The starting design is a 66-residue helical minibinder that lies against its target, an N-acetylmuramoyl-L-alanine amidase from Hyphomicrobiales, through its second helix, its third helix and the loop between them. Everything here is computed, not measured: the structures are predicted, and the calls of better or worse binding rest on scores of those predicted interfaces.

Target sequence: MPQAAHPATVSPVFTVAAHRLLADGRPVAFRPSPHGGSPIRPAYLVLHYTAGLTAASAIGWFLDPKAKASAHLVIGRDGAVTQMMAFDRSAWHAGVSAWAGLTGLNSHSIGIEMVNAGKLVRGPAGGWRTWTGEPVPEADVLIARHRNEPADAAWHRYSEAQVATVTAIGAALQAAYRFKGVVGHEDIAPRRKVDPGPAFPLKEVAARIMGEG

Starting design: MTRFERFLAKLSALLEKKGIDVGPIIDYIRDHLREDFESGSDESFTEIHSEKIREPFLEAYEEIFG

Computed backbone of the complex, before any changes:
């Protein structure tokens, strides 16, 4: 007798109301970060990886009063979404940045952090590890060259849930805010940052969010 | 030497006290996060959230850059 462990997952319908994200008409989990809060009119969506393995560690840091860092949304490996700042208020995600004649993209954008370890390092006994030493299964590793770097590296793969979820959320945000574009941290700070990296299908996701194909 | 090099030395010492294999962490920061420190914006430390490193990181940062 086959046992379905759970029903087939259907992605929520995302919408925006009062600068909060709704999933199937209900506000997503909201855990407000102290890092930000200046009024903004977001013109860009900026995508990031967290460089770690769990939503809890990223969320915990963005709540820590000493961190001086935050994002509007954190998307876990299972696609679970936590909002940490209203979309009409700045989050501190972009740092020194420039794009399309603007500088300081925190004042002009919504930032989404996808839980992903990013660039991996080789473990001393072999295998791949996060930069803080946690093992990553070989099946979750992509060997690729970042366009801004001279050599191949190992990168943590995103889950299908994360890619589907960020695309659907991005489309809802685009409907509400009419972004001028969707970019990676690597685009707005190309000498400093490499996220969301070559494991993320940025061109395809951006095109779908903007309605270009 | 430079403030960044002194920061790395302090961080390394704090992590060694915790029994952490410091080499990969220090190499990663040197190779991939140096420009975050040198950008002049504290608001770029979104990657420093691992519980094993964030308190040592904050301590070393405050001592050298605070």
């Amino acid at each position: 007798m086959p046992q379905a462990a759970h029903p087939a997952t259907v992605s929520p319908v995302f919408t925006v109301a009062a600068h909060r994200l709704l999933a199937d008409g209900r506000p997503v989990a909201f855990r407000p970060s102290p890092h930000g809060g200046s009024p903004i009119r977001p013109a860009y969506l900026v995508l990031h990886y967290t460089a770690g393995l769990t939503a809890a560690s990223a969320i915990g840091w963005f709540l820590d009063p000493k961190a001086k860092a935050s994002a509007h949304l954190v998307i876990g490996r299972d696609g679970a979404v936590t909002q940490m700042m209203a979309f009409d208020r700045s989050a501190w995600h972009a740092g020194v940045s420039a794009w399309a004649g603007l500088t300081g993209l925190n004042s002009h954008s919504i930032g989404i952090e996808m839980v992903n370890a990013g660039k991996l390092v080789r473990g001393p006994a072999g295998g791949w590890r996060t930069w803080t030493g946690e093992p990553v299964p070989e099946a979750d590793v992509l060997i690729a060259r970042h366009r801004n770097e001279p050599a191949d590296a190992a990168w943590h793969r995103y889950s299908e849930a994360q890619v589907a979820t960020v695309t659907a959320i991005g489309a809802a945000l685009q409907a509400a805010y009419r972004f001028k574009g969707v970019v990676g941290h690597e685009d707005i700070a190309p000498r400093r940052k490499v996220d969301p990296g070559p494991a993320f299908p940025l061109k395809e996701v951006a095109a779908r969010i903007m309605g270009e194909g | 030497m430079t403030r960044f090099e002194r920061f790395l030395a302090k961080l390394s010492a704090l992590l060694e006290k915790k029994g952490i294999d410091v080499g990969p962490i220090i190499d990663y920061i040197r190779d991939h996060l140096r420009e975050d420190f040198e950008s002049g914006s504290d608001e770029s430390f979104t990657e420093i959230h691992s519980e094993k490193i964030r308190e040592p990181f904050l301590e070393a940062y405050e001592e050298i850059f605070g």

In the starting model, helix 2 sets Ile25, Tyr28 and Ile29 against the target's Trp131, while its Asp36 forms salt bridges with the target's Arg192 and Lys193. The loop runs past the target's Trp92, Trp61 and Thr50. Helix 3 returns with Ile53 on the target's Trp131 and Thr132, and with Arg54 and Leu58 on its Trp61. Each candidate below is compared with the current lead, which at first is this design.

The first candidate has lysine in place of Ser39, aspartate in place of Glu43 and tyrosine in place of Phe45. It is far inferior by the score, and the lead stays. Ser39, late in helix 2, rests on the target's Val96; Lys39 instead comes near the target's Arg191, and that like charge may be part of the cost. In the loop, Asp43 gives up the target's Trp92 and Asn106 for its His93 to Gly95, His185 and Arg192. Tyr45 keeps the backbone hydrogen bond to the target's Trp61 and also packs there.

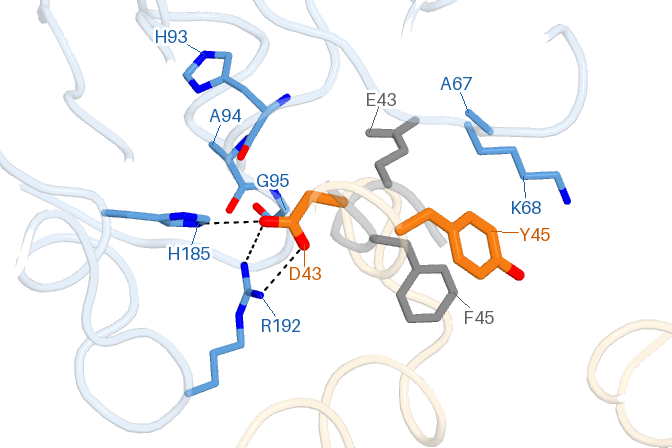
Aspartate in place of Glu43 and tyrosine in place of Phe45, old side chains gray and new ones orange, with target residues including His93, Gly95, His185 and Arg192 in blue. These views use one predicted model apiece and draw its polar contacts as dashes; only those that persist from model to model count as bonds in the text.

Next come asparagine in place of Lys52 and alanine in place of Leu58, both in helix 3. The pair is predicted to diminish binding severely, so the lead is unchanged. Lys52 hydrogen-bonds to the backbone of the target's Thr132, and Asn52 finds no lasting partner. Leu58 covers the target's Trp61 and Lys66, while Ala58 reaches only Lys66. Both new side chains are shorter, which probably explains the lost contacts.

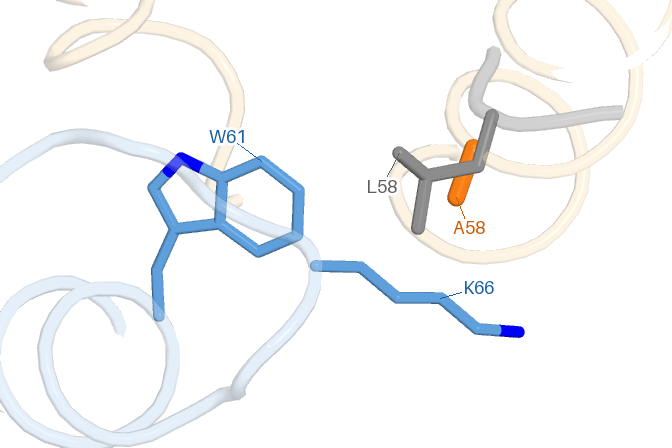
Alanine in place of Leu58, with the target's Trp61 and Lys66.

Another candidate carries leucine in place of His49 and threonine in place of Lys52. The modelled interface deteriorates badly, and the lead holds. In the lead, the side chain of His49 hydrogen-bonds to the target's Ser57 and to the backbone of its Thr50. Leucine cannot make such bonds, a likely handicap, but the candidate's placement is too uncertain for its own contacts to be read.

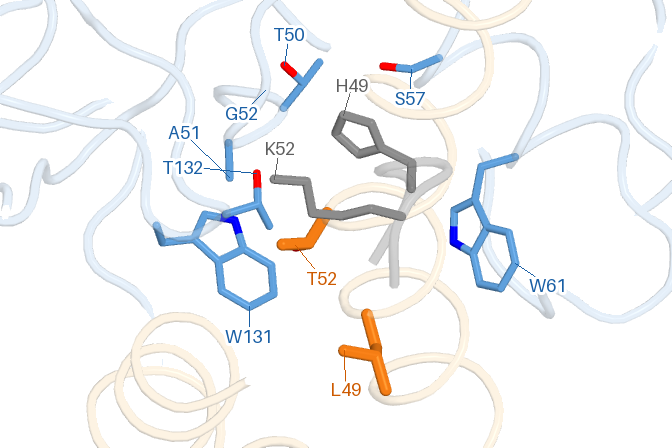
Leucine in place of His49 and threonine in place of Lys52, laid onto the earlier design's pose, near the target's Thr50, Ser57, Trp61 and Thr132.

With methionine in place of Ser39 and aspartate in place of Glu43, predicted binding is essentially level, and the lead is kept. Met39 still rests on the target's Val96, and Asp43 makes only light contact around its Lys68 and Trp92. The binder's Asp42 loses a salt bridge with the target's Lys68, and Ile48 loses a backbone hydrogen bond to its Trp61. The contacts alone do not show why the score holds steady.

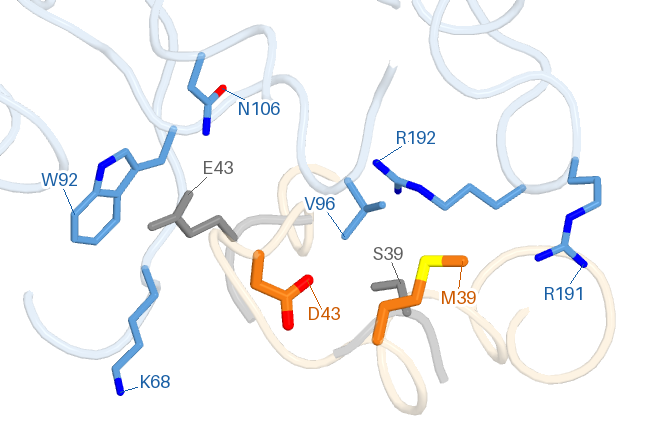
Aspartate in place of Glu43 and methionine in place of Ser39, with the target's Trp92, Val96, Asn106 and Arg192.

Arginine in place of Leu33 and lysine in place of Arg54 make a candidate that is expected to hurt binding a great deal; neither mutation is kept. Leu33, in helix 2, only grazes the target's Trp131, whereas Arg33 sits near its Lys193, where like charges probably repel. Lys54 still lies on the target's Trp61, as Arg54 does.

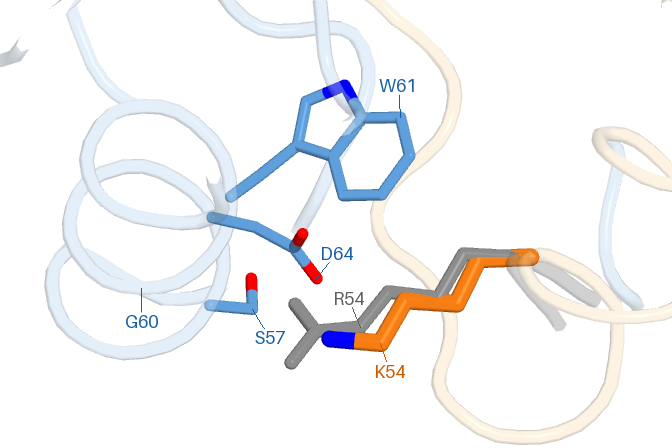
Lysine in place of Arg54, with the target's Ser57, Gly60, Trp61 and Asp64.

The following candidate has glutamine in place of His32 and aspartate in place of Glu43. It is superior by the score and becomes the current lead with both mutations. His32, in helix 2, packs against the target's Lys119; Gln32 hydrogen-bonds to its Glu149. Asp43 touches the target's Trp92 and Asn106 only lightly. Elsewhere, the binder's Asp31 gains a salt bridge with the target's Lys119, and Ser41 a hydrogen bond to the backbone of its Val96. These new polar contacts may account for the gain, though the two mutations cannot be separated.

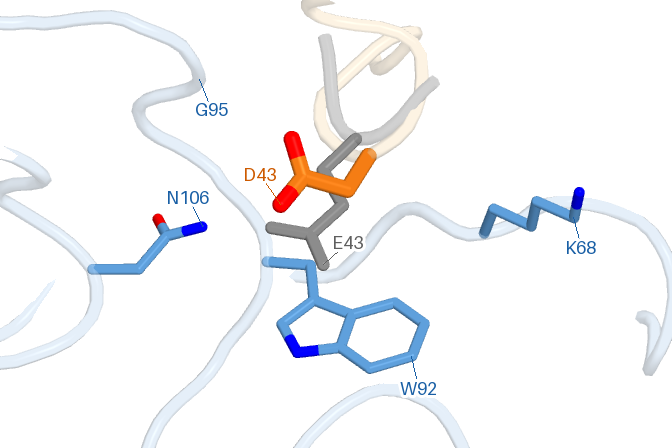
Aspartate in place of Glu43, with the target's Lys68, Trp92, Gly95 and Asn106.

On that lead, glutamine replaces Leu33, valine replaces Ile48 and leucine replaces His49. The modelled interface deteriorates sharply, and all three are dropped. Val48 now occupies the area around the target's Thr50, Ser57 and Ala58 that His49 held, while Leu49 lies on its Trp61 and Trp131. The side-chain hydrogen bonds of His49 are gone, a plausible reason for the drop, since leucine is nonpolar.

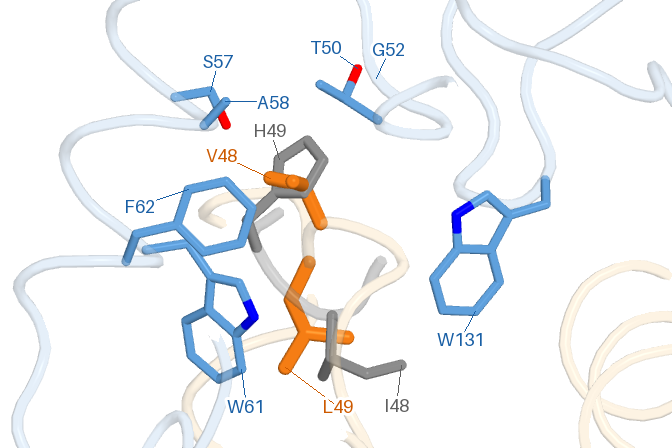
Leucine in place of His49 and valine in place of Ile48, with the target's Thr50, Ser57, Trp61 and Trp131.

Phenylalanine in place of Ile48, asparagine in place of His49 and glutamate in place of Ser50 come together in the next candidate. It is predicted to boost binding, and all three join the lead. Phe48 packs on the target's Trp131, aromatic against aromatic. Asn49 keeps the side-chain hydrogen bonds to the target's Ser57 and to the backbone of its Thr50. Glu50 adds a hydrogen bond to the target's Thr132, and the binder's Lys52 gains a salt bridge with its Glu134. The added polar contacts probably help, but no single mutation can be credited.

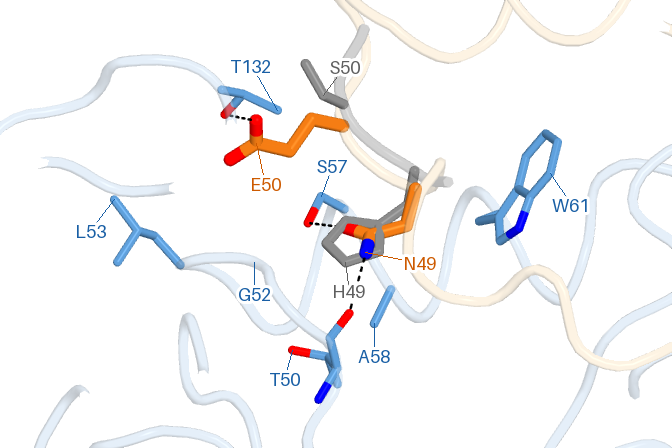
Asparagine in place of His49 and glutamate in place of Ser50, with the target's Thr50, Ser57, Trp61 and Thr132.

Leucine in place of Phe48 and threonine in place of Asn49 then give a candidate far inferior by the score, and the lead remains. No trustworthy placement emerges, so new contacts cannot be compared. Leucine lacks the aromatic ring that Phe48 sets on the target's Trp131, which may matter.

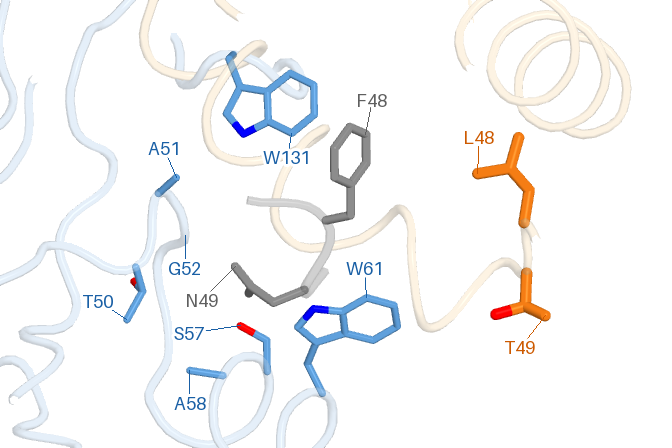
Threonine in place of Asn49 and leucine in place of Phe48, laid onto the earlier design's pose, near the target's Thr50, Ser57, Trp61 and Trp131.

In the loop, glycine takes the place of Ser44 and lysine the place of Thr46. The candidate is expected to help binding, and both mutations enter the lead. Gly44 forms a backbone-to-backbone hydrogen bond with the target's Lys68, where Ser44 makes only faint contacts. Thr46 hydrogen-bonds to the target's Glu113; Lys46 forms salt bridges with both Glu113 and Asp195 and also hydrogen-bonds to His48 and the backbone of Tyr49. A positive charge between two acids is a likely contributor, though Gly44 arrives alongside it.

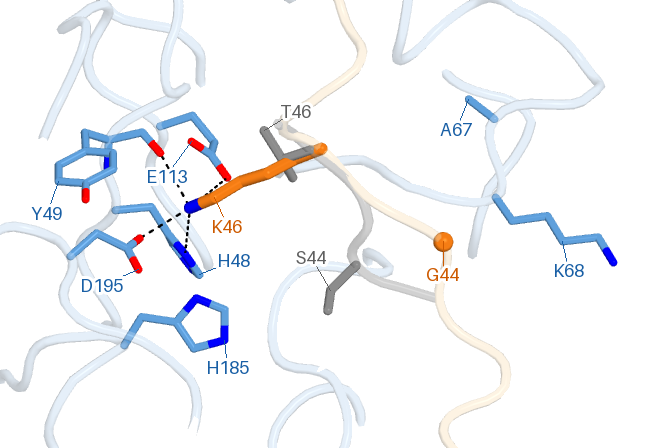
Lysine in place of Thr46 and glycine in place of Ser44, with the target's His48, Tyr49, Lys68, Glu113 and Asp195.

Helix 2 next receives leucine in place of Ile25, glutamine in place of Glu35 and asparagine in place of Asp36. Binding is predicted to diminish greatly, and the lead does not change. Leu25 and Gln35 keep the contacts of the residues they replace. Asn36 retains a hydrogen bond to the target's Arg192 but loses the salt bridges with Arg192 and Lys193, so the missing negative charge is a reasonable suspect.

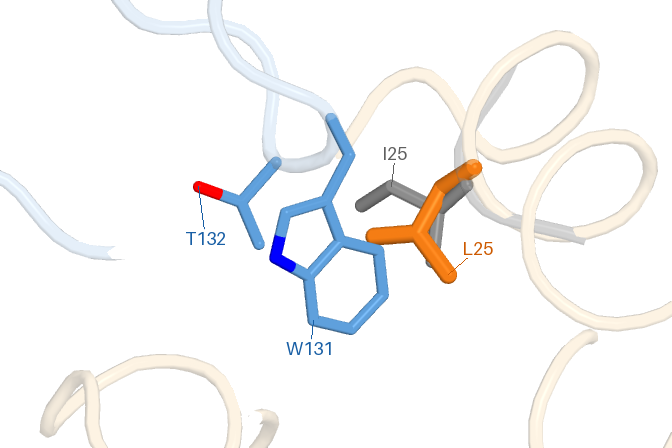
Leucine in place of Ile25, with the target's Trp131 and Thr132.

Proline in place of Ile25 and glutamine in place of Asp43 form a candidate whose modelled interface deteriorates heavily; the lead stands. The model settles on no reliable placement. Proline generally fits poorly within a helix, which may disturb helix 2, and Gln43 lacks the charge of Asp43, but the two effects cannot be told apart.

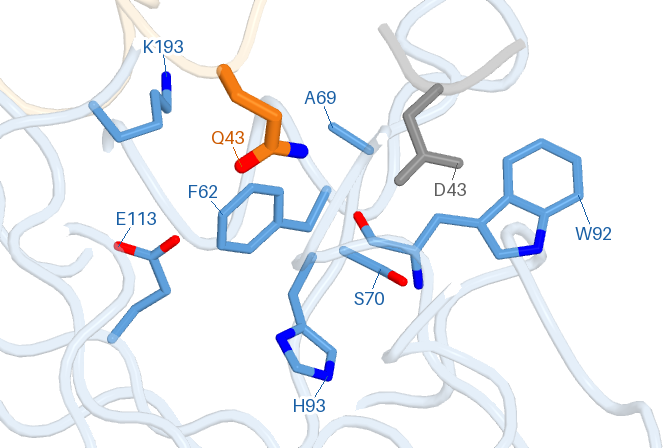
Glutamine in place of Asp43, laid onto the earlier design's pose, near the target's Trp92, His93, Glu113 and Lys193.

With valine in place of Ser39 and alanine in place of Ser41, the candidate is inferior by the score, and neither mutation is kept. Val39 still touches the target's Val96, but Ala41 loses its contact there. The binder's Asp43 shifts from the target's Trp92 and Asn106 to its His93 and Arg192. That rearrangement may be what costs the design.

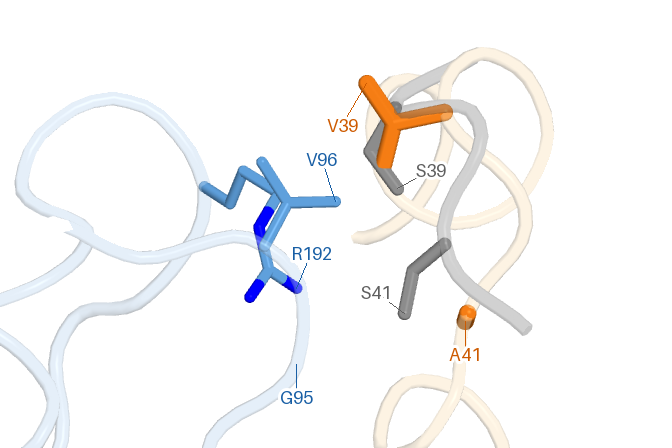
Valine in place of Ser39 and alanine in place of Ser41, with the target's Gly95, Val96 and Arg192.

Glutamate in place of Asp31, glutamine in place of Asp36 and histidine in place of Asn49 follow. Together they are expected to hurt binding strongly, and the lead is retained. No dependable placement results. Gln36 cannot supply the negative charge that Asp36 offers the target's Arg192 and Lys193, a possible cause that the company of two other mutations leaves unproven.

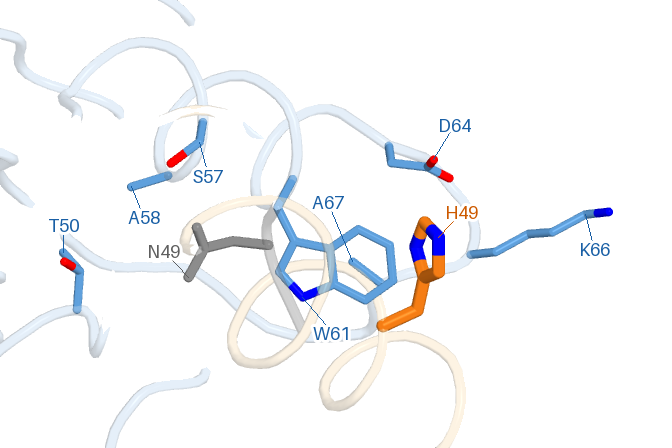
Histidine in place of Asn49, laid onto the earlier design's pose, near the target's Thr50, Ser57, Ala58 and Trp61.

In helix 3, histidine replaces Arg54 and leucine replaces Phe57. The modelled interface deteriorates by a wide margin, leaving the lead as it is. Arg54 hydrogen-bonds to the backbone of the target's Ser57 and packs on its Gly60 and Trp61; His54 keeps only Trp61. Leu57 also stays on Trp61, though without an aromatic ring. The shorter reach at position 54 probably contributes.

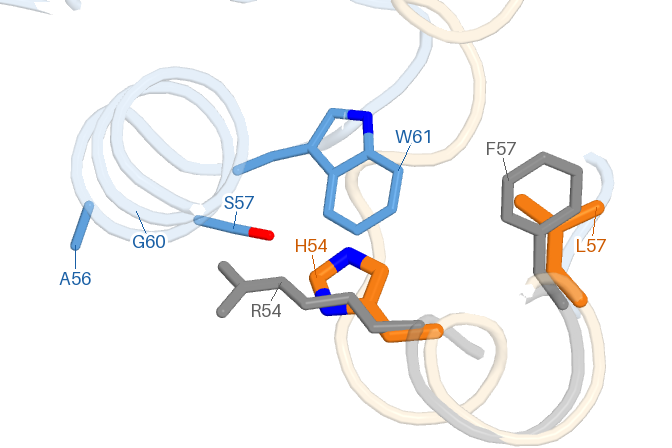
Histidine in place of Arg54 and leucine in place of Phe57, with the target's Ala56, Ser57, Gly60 and Trp61.

Valine in place of Ile25, leucine in place of Ile29 and asparagine in place of Asp42 yield a candidate predicted to diminish binding, and the lead is untouched. Val25 holds the target's Trp131 but loses its Thr132, as might be expected of a smaller side chain. Leu29 and Asn42 contact what their predecessors did. The binder's Gln32 also loses its hydrogen bond to the target's Lys119.

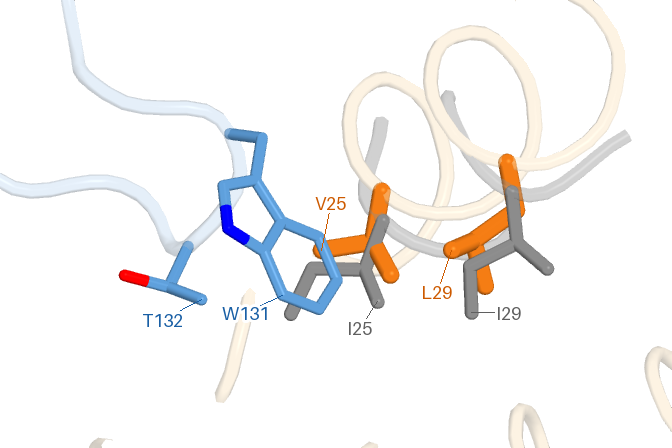
Valine in place of Ile25 and leucine in place of Ile29, with the target's Trp131 and Thr132.

Glutamine in place of Tyr28, threonine in place of Asp43 and tryptophan in place of Arg54 make a candidate that is far inferior by the score, so none is adopted. Its placement cannot be trusted. The mutations remove an aromatic ring facing the target's Trp131, a negative charge near its Trp92 and Asn106, and a positive charge beside its Trp61; any of these losses could matter.

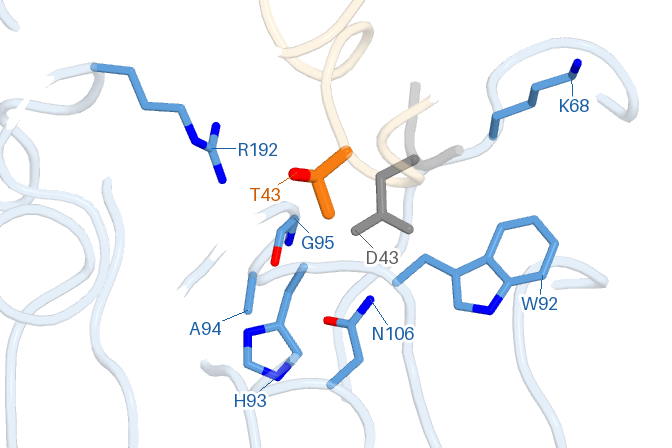
Threonine in place of Asp43, with the target's Trp92, Gly95, Asn106 and Arg192.

The lead at this point is the overall best, and it is predicted to bind far better than the starting design. It carries Gln32, Asp43, Gly44, Lys46, Phe48, Asn49 and Glu50.

Final design: MTRFERFLAKLSALLEKKGIDVGPIIDYIRDQLREDFESGSDDGFKEFNEEKIREPFLEAYEEIFG

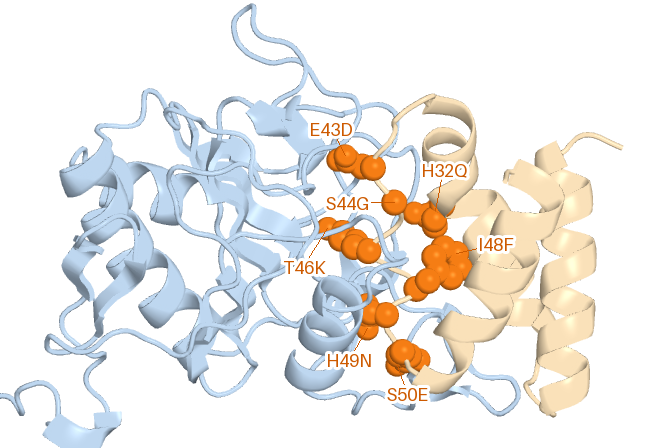
The whole final complex, target pale blue and binder pale orange, with the side chains that differ from the start shown as orange spheres.

For this target, the predictions favor a binder that combines nonpolar packing on two tryptophans with well-placed charges. On helix 2, Ile25, Tyr28 and Ile29 face the target's Trp131 and suit nonpolar or aromatic side chains; proline at 25 and glutamine at 28 appear only in candidates that do much worse. Position 36 seems to want a negative charge for the target's Arg192 and Lys193, as both neutral replacements come with large losses. Position 39 tolerates methionine in one pairing, but lysine there risks the nearby Arg191.

In the loop, aspartate at 43 belongs to the best design, yet it also appears in a much worse candidate and a level one, so its value depends on its surroundings. Lysine at 46 suits the target's Glu113 and Asp195, and phenylalanine at 48 suits its Trp131. Position 49 favors a side chain that hydrogen-bonds to the target's Ser57 and the backbone of its Thr50. Asparagine does this in the best design, and leucine is best avoided.

On helix 3, the predictions favor a long, positively charged lysine at 52, arginine at 54, and large nonpolar side chains at 57 and 58 over the target's Trp61. Every replacement tried at these four positions comes with a large loss. Nearly all of these mutations were tested in company, though, so each lesson is a lean rather than a proof.